Interviewer: The site on this GNAT family acetyltransferase from Tepidamorphaceae mixes acidic and basic side chains with histidines, glycine-rich loops and hydrophobic patches. How does a binder cover such a surface while satisfying the polar groups it takes away from water?

The target sequence is: MSHSAPREGVIRRVLATERQDFRDHLLRLGRESRRTRFGGSVSDAYVAAHAERVFEGDALVYGWFLDGIIRAAAELHPIGHRLKATAEAAFSVEEPWQDGGVGSALLGRIMRSARNRGISRLVLSCLPDNVRMQRIANKHGARLEWQEGDVIGSINPPLPTPLSMWRELLDESHGFLTVLFDPLRPSRPLEAAE

The starting minibinder, 91 residues long, is: RRRRRYLVRVRIELRDGDDPVGIYTLVVSEDELRELRDDDETDPRNVVRFLRERFKDHPPANYRPLDDGDDVDKENVRVTILPLDDDDDDD

Designer: It begins mainly with its strands. Binder L7 rests on target V123, binder R9 pairs with target D150, and binder T25 hydrogen-bonds to target E88. All structures and binding changes here are computed predictions, not experimental observations. Each design is compared with the parent, the best design so far.

Interviewer: Could L7F with V21I cost the binder some of its grip?

Designer: Yes, the predicted grip loosens sharply. In the parent, these strand residues lie against target V123 and G40, respectively. The edited binder cannot be placed reliably. Larger side chains may crowd the interface, but neither edit can be singled out.

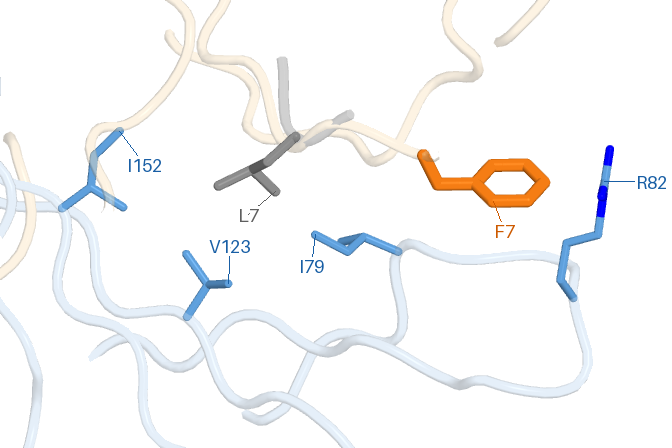
L7F is laid onto the parent's pose, with the old side chain gray, the new one orange, and target I79, R82, V123 and I152 blue. Throughout, dashed lines are the polar contacts of just the one model drawn; some don't hold up in repeat predictions, and the text doesn't count them.

Interviewer: Briefly, how do S29A and P83E change binding?

Designer: They erode predicted binding. Strand position 29 has no lasting contact either way. Binder E83, on the third strand, gains a salt bridge to target R121, but binder R9, T25 and V27 each lose some packing, which may outweigh it.

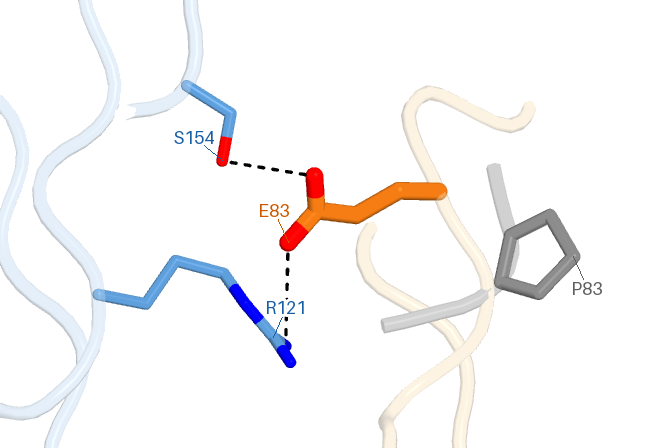
P83E is shown with target R121 and S154.

Interviewer: Relative to the parent, would L26Y with D85L be expected to raise or lower binding?

Designer: Lower it, most likely. Binder L26, on the second strand, grazes target I79, and loop residue D85 grazes target R121. Neither replacement holds a contact, and the modelled binder shifts. Such faint contacts do little to explain the loss.

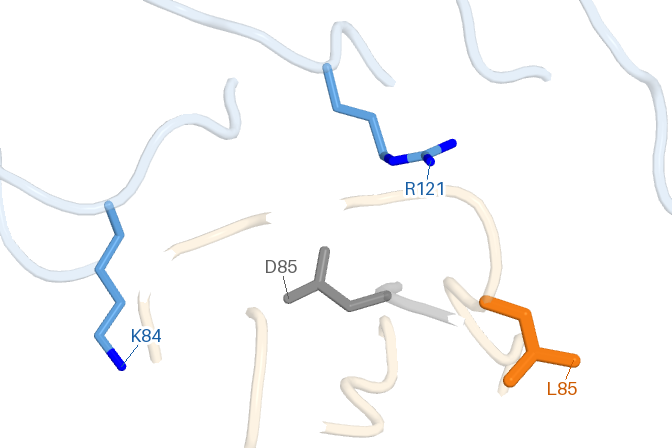
D85L is shown with target K84 and R121.

Interviewer: What would you expect from I23L with E32H?

Designer: Expect weaker binding. Strand position 23 skims target F38 and G39 with either side chain, while position 32, in the first helix, loses a faint touch on target H81. The contacts offer no clear cause.

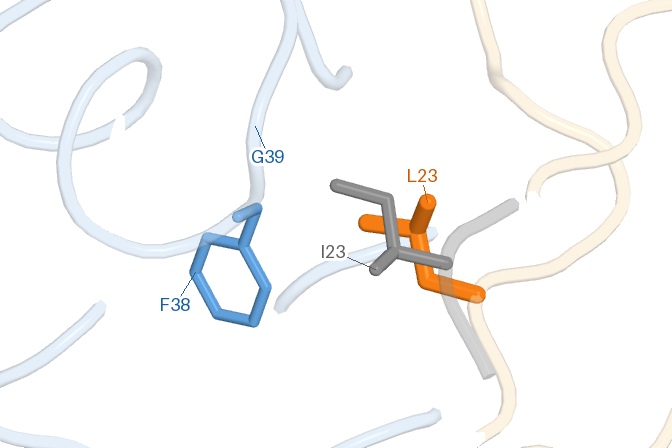
I23L is shown with target F38 and G39.

Interviewer: Could L26K with L82P loosen the binder's hold?

Designer: Yes, the predicted hold is far weaker. Binder L26 only brushes target I79, but L82 sits against target E145 and I152, and no dependable pose emerges after the edits. Proline lacks the backbone NH used in strand pairing, so it may disrupt the third strand, although the lysine could contribute.

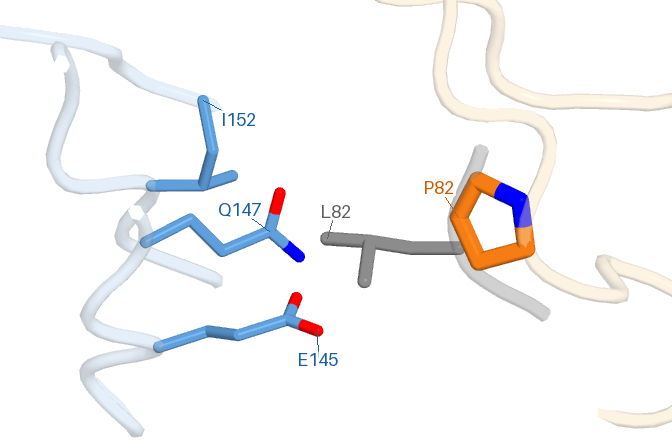
L82P is shown with target E145, Q147 and I152.

Interviewer: What do R5E and E32S do to binding?

Designer: They leave predicted binding about as is, so the parent stays. Binder R5, on the first strand, and E32 both give up glancing contacts with target H81. The binder shifts, and its I81 backbone gains a hydrogen bond to target Q147, perhaps compensating.

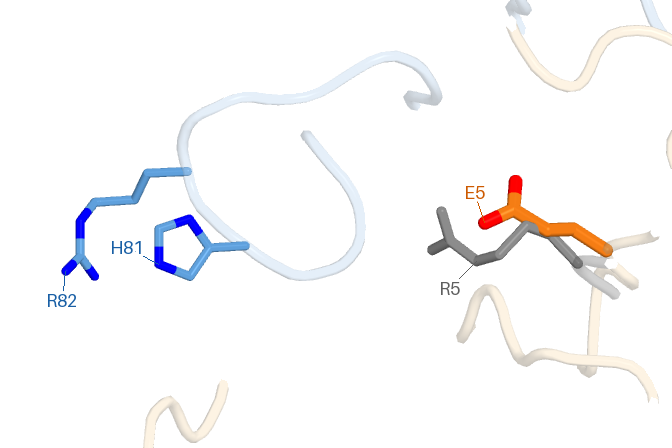
R5E is shown with target H81 and R82.

Interviewer: Would R5Q with R11L be expected to raise or lower binding?

Designer: Lower it, by the prediction. Binder Q5 loses the light touch on target H81. On the same strand, R11 hydrogen-bonds to the backbone of target G39, which a leucine side chain cannot do. That is a plausible cost, despite a new bond from binder T80 to target D150.

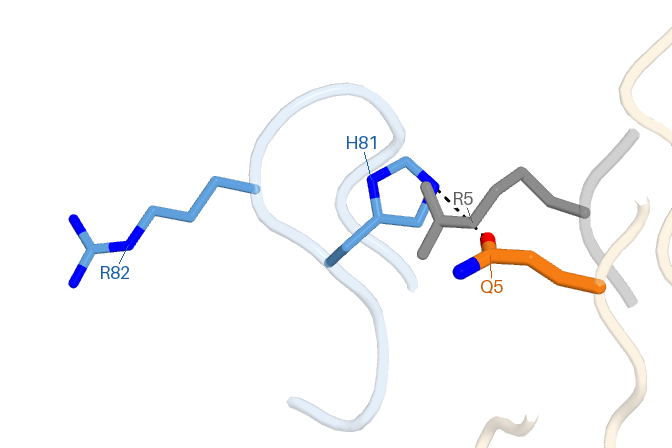
R5Q is shown with target H81 and R82.

Interviewer: What would you expect from R5Y alone?

Designer: Expect stronger binding, and this design becomes the parent. Where arginine only brushes target H81, tyrosine settles against target H81, L83 and K84. The gain belongs to this edit, probably because a broad ring gives that loop a better packing surface than a flexible, charged chain.

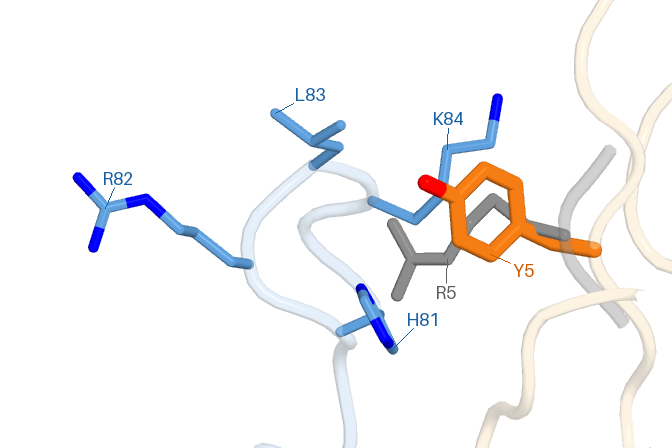
R5Y is shown with target H81, R82, L83 and K84.

Interviewer: Could R64P with D86E cost the binder some grip?

Designer: No, the predicted grip tightens, and both edits carry forward. Neither loop position has a stable contact beforehand. Binder P64 now nestles against target Y46 and R53, while binder N62 gains hydrogen bonds to target R37 and E88, though binder A61 loses some packing. Binder E86 sits near the like charge of target E145. Proline may stiffen its loop in a useful shape, but the edits are not separated.

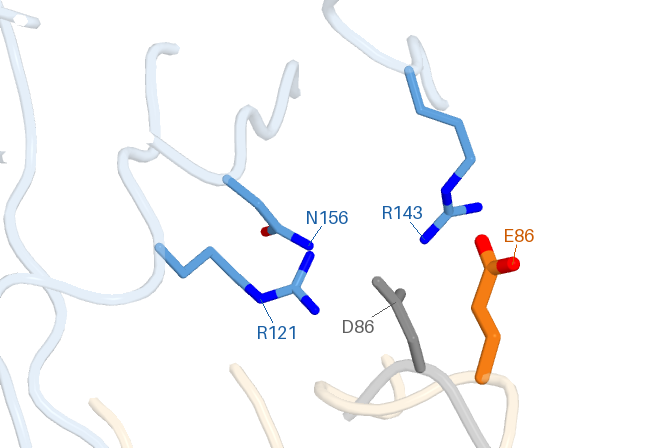
D86E is shown with target R121, R143 and N156.

Interviewer: How, briefly, do T42P and A61S change binding?

Designer: They boost predicted binding, and both join the parent. Loop position 42 makes no lasting contact either way. Binder A61 bonds through its backbone to target H50 and R53, whereas S61 hydrogen-bonds to target H77. A salt bridge from binder D85 to target R121 is lost. The small hydroxyl may suit the histidine, though P42 could help indirectly.

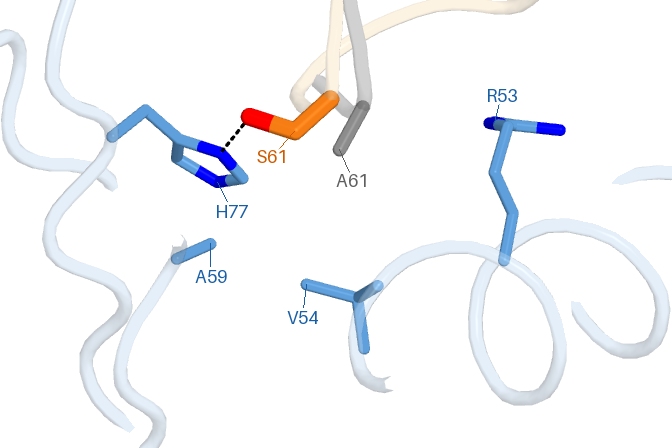
A61S is shown with target R53, V54, A59 and H77.

Interviewer: Against this parent, would E53R with I81V be predicted to raise or lower binding?

Designer: Neither; predicted binding is about unchanged, and the edits are left behind. Binder position 53, in the second helix, and position 81, on the third strand, have no persistent target contact before or after.

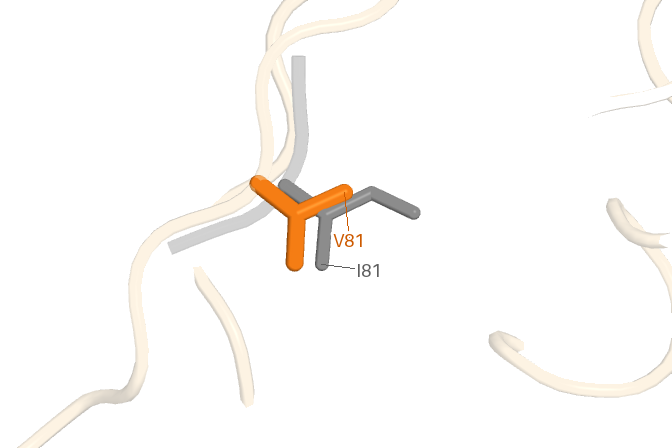
I81V is shown with no target residue close enough to draw.

Interviewer: What would you expect if V27I were applied?

Designer: Expect roughly unchanged binding, so valine stays. This second-strand position keeps its contact with target T86 and trades target G80 for H81. There seems to be room for an extra carbon, but no reward for it.

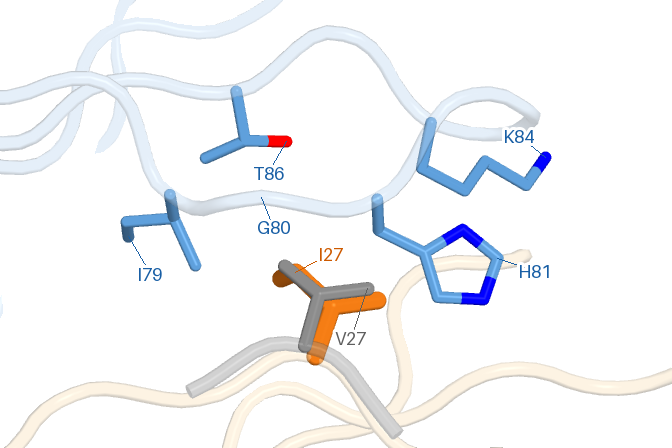
V27I is shown with target G80, H81 and T86 among its neighbours.

Interviewer: Could T25Y with N62H weaken the grip?

Designer: Yes, the modelled grip loosens. Binder T25 touches target I79 and bonds to target E88, whereas tyrosine reaches target D150 and I152. Binder N62 bonds to target R37, E88 and H77, but histidine bonds only to the R37 backbone and leans on E88. Binder R9 also loses its salt bridge to E88. Together, the edits appear to unravel the polar network around that acid.

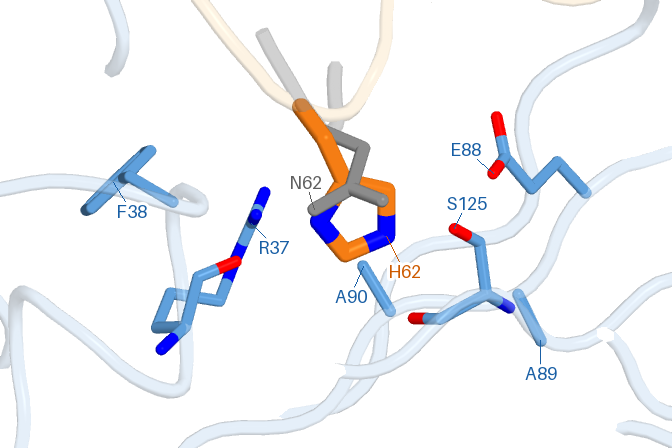
N62H is shown with the parent laid onto the new pose, near target R37, F38, E88 and S125.

Interviewer: In short, how do V21L and E86Q affect binding?

Designer: They leave predicted binding much as it is, and neither is kept. In the current parent, binder V21 makes a backbone hydrogen bond to target Y46, and binder E86 pairs with target R143. Both contacts disappear, suggesting that they contribute little.

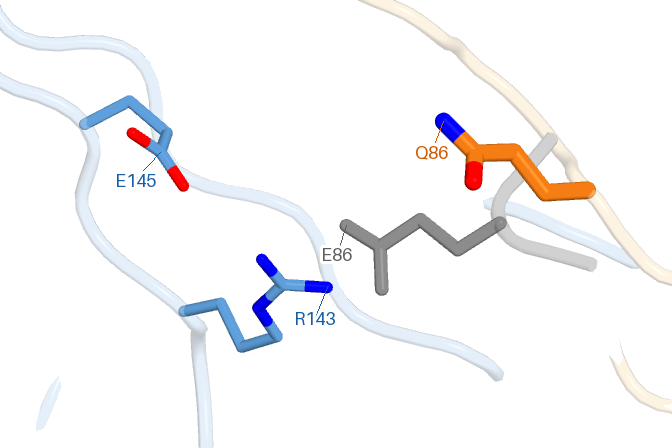
E86Q is shown with target R143 and E145.

Interviewer: Would I81V by itself be expected to raise or lower binding?

Designer: Neither, according to the prediction, so the parent stands. Isoleucine has no regular partner on the target, and valine merely grazes target Q147. Both are branched residues that suit strands, which may make them interchangeable here.

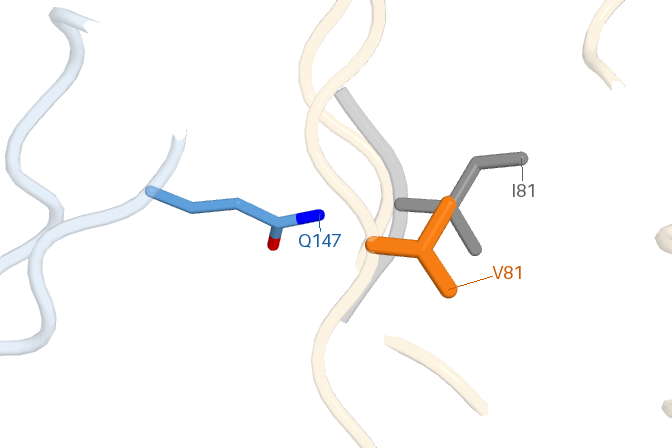
I81V is shown with target Q147.

Interviewer: What would you expect from N62R with L84Q?

Designer: Expect weaker binding. Binder R62 lies against target S125, abandoning the asparagine's hydrogen bonds. Loop residue Q84 still touches target R121 but loses the backbone bond that L84 makes. The binder shifts, and its R9 and R11 lose bonds to target E88, S125 and G39, though R9 finds other partners. Arginine may be too long for the asparagine's niche, but its effect is not isolated.

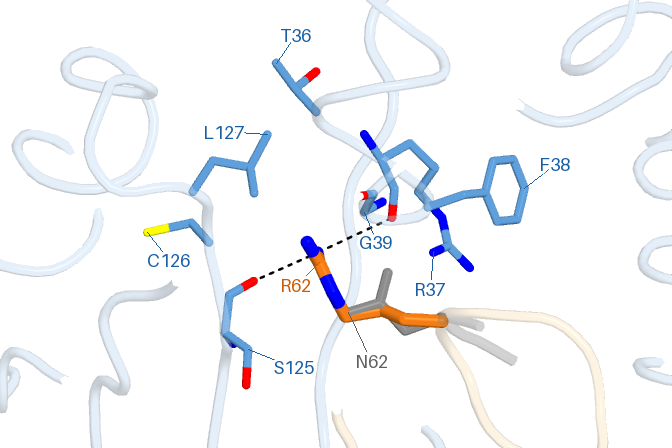
N62R is shown with the parent laid onto the new pose, near target R37, F38, G39 and S125.

Interviewer: Could D39G with S61A cost the binder some of its hold?

Designer: Yes, the predicted hold slackens. Binder loop position 39 engages nothing steadily in either form. Alanine at 61 replaces the serine's bond to target H77 with a backbone bond to target R53. That again suggests a useful hydroxyl, although glycine could also loosen its own loop.

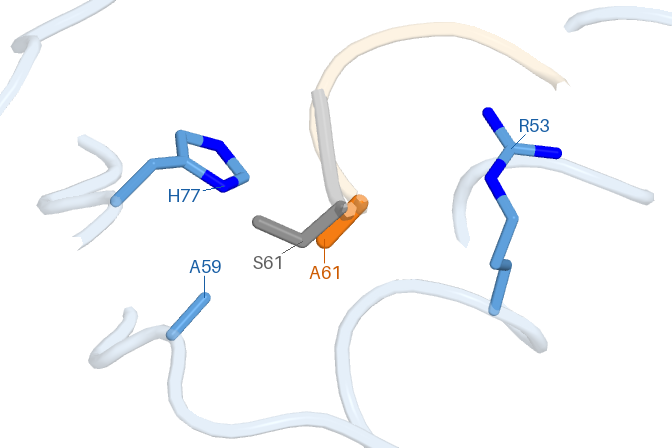
S61A is shown with target R53, A59 and H77.

Interviewer: Briefly, what do Y5A and Y63L do to binding?

Designer: They erode predicted binding severely. Binder Y5 rests on target H81 and K84, while alanine scarcely reaches target L83. Binder Y63, in a loop, lies against target F38 and bonds to its backbone, while leucine makes only a backbone bond to target R53. Losing aromatic packing is a likely cause, with each ring's share unknown.

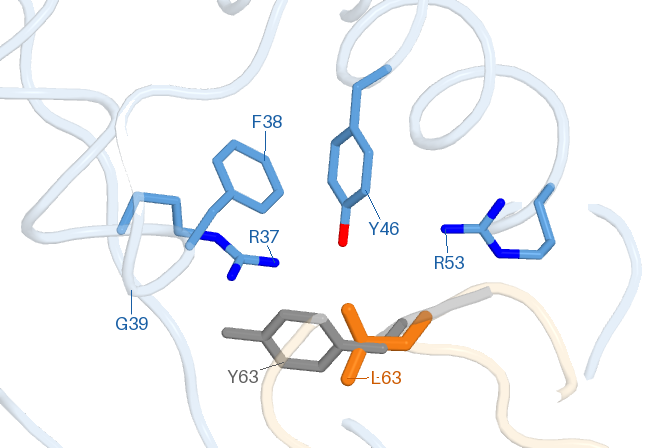
Y63L is shown with target R37, F38, G39, Y46 and R53.

Interviewer: Which design comes out best overall?

Designer: The one carrying R5Y, T42P, A61S, R64P and D86E. It is predicted to bind far better than the start, and its interface is modelled with confidence.

Its sequence is: RRRRYYLVRVRIELRDGDDPVGIYTLVVSEDELRELRDDDEPDPRNVVRFLRERFKDHPPSNYPPLDDGDDVDKENVRVTILPLDEDDDDD

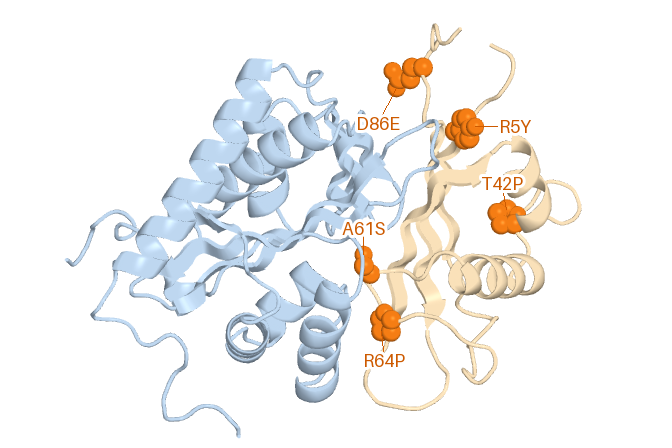
The whole complex is shown with the target pale blue, the binder pale orange, and side chains that differ from the start as orange spheres.

Interviewer: What does this target want from a binder?

Designer: The predictions favor packing around a polar network. On the binder's strands, that means tyrosine at 5 against the target's H81 loop, the only gain traced to a single edit, with leucines at 7 and 82 and valine or isoleucine at 27. Binder R9 and T25 engage target E88, and binder R11 bonds to the backbone of target G39.

In the binder's loop, they favor a small hydroxyl at 61 for target H77, a compact amide at 62 for target R37 and E88, tyrosine at 63 for target F38, and proline at 64 against target Y46 and R53. These preferences come from paired edits and are less certain.

With the same caution, they disfavor proline at strand position 82, bulkier residues at 7, 25 or 62, and stripping away the tyrosines at 5 and 63. An added salt bridge seems a poor trade when it comes at the expense of existing packing.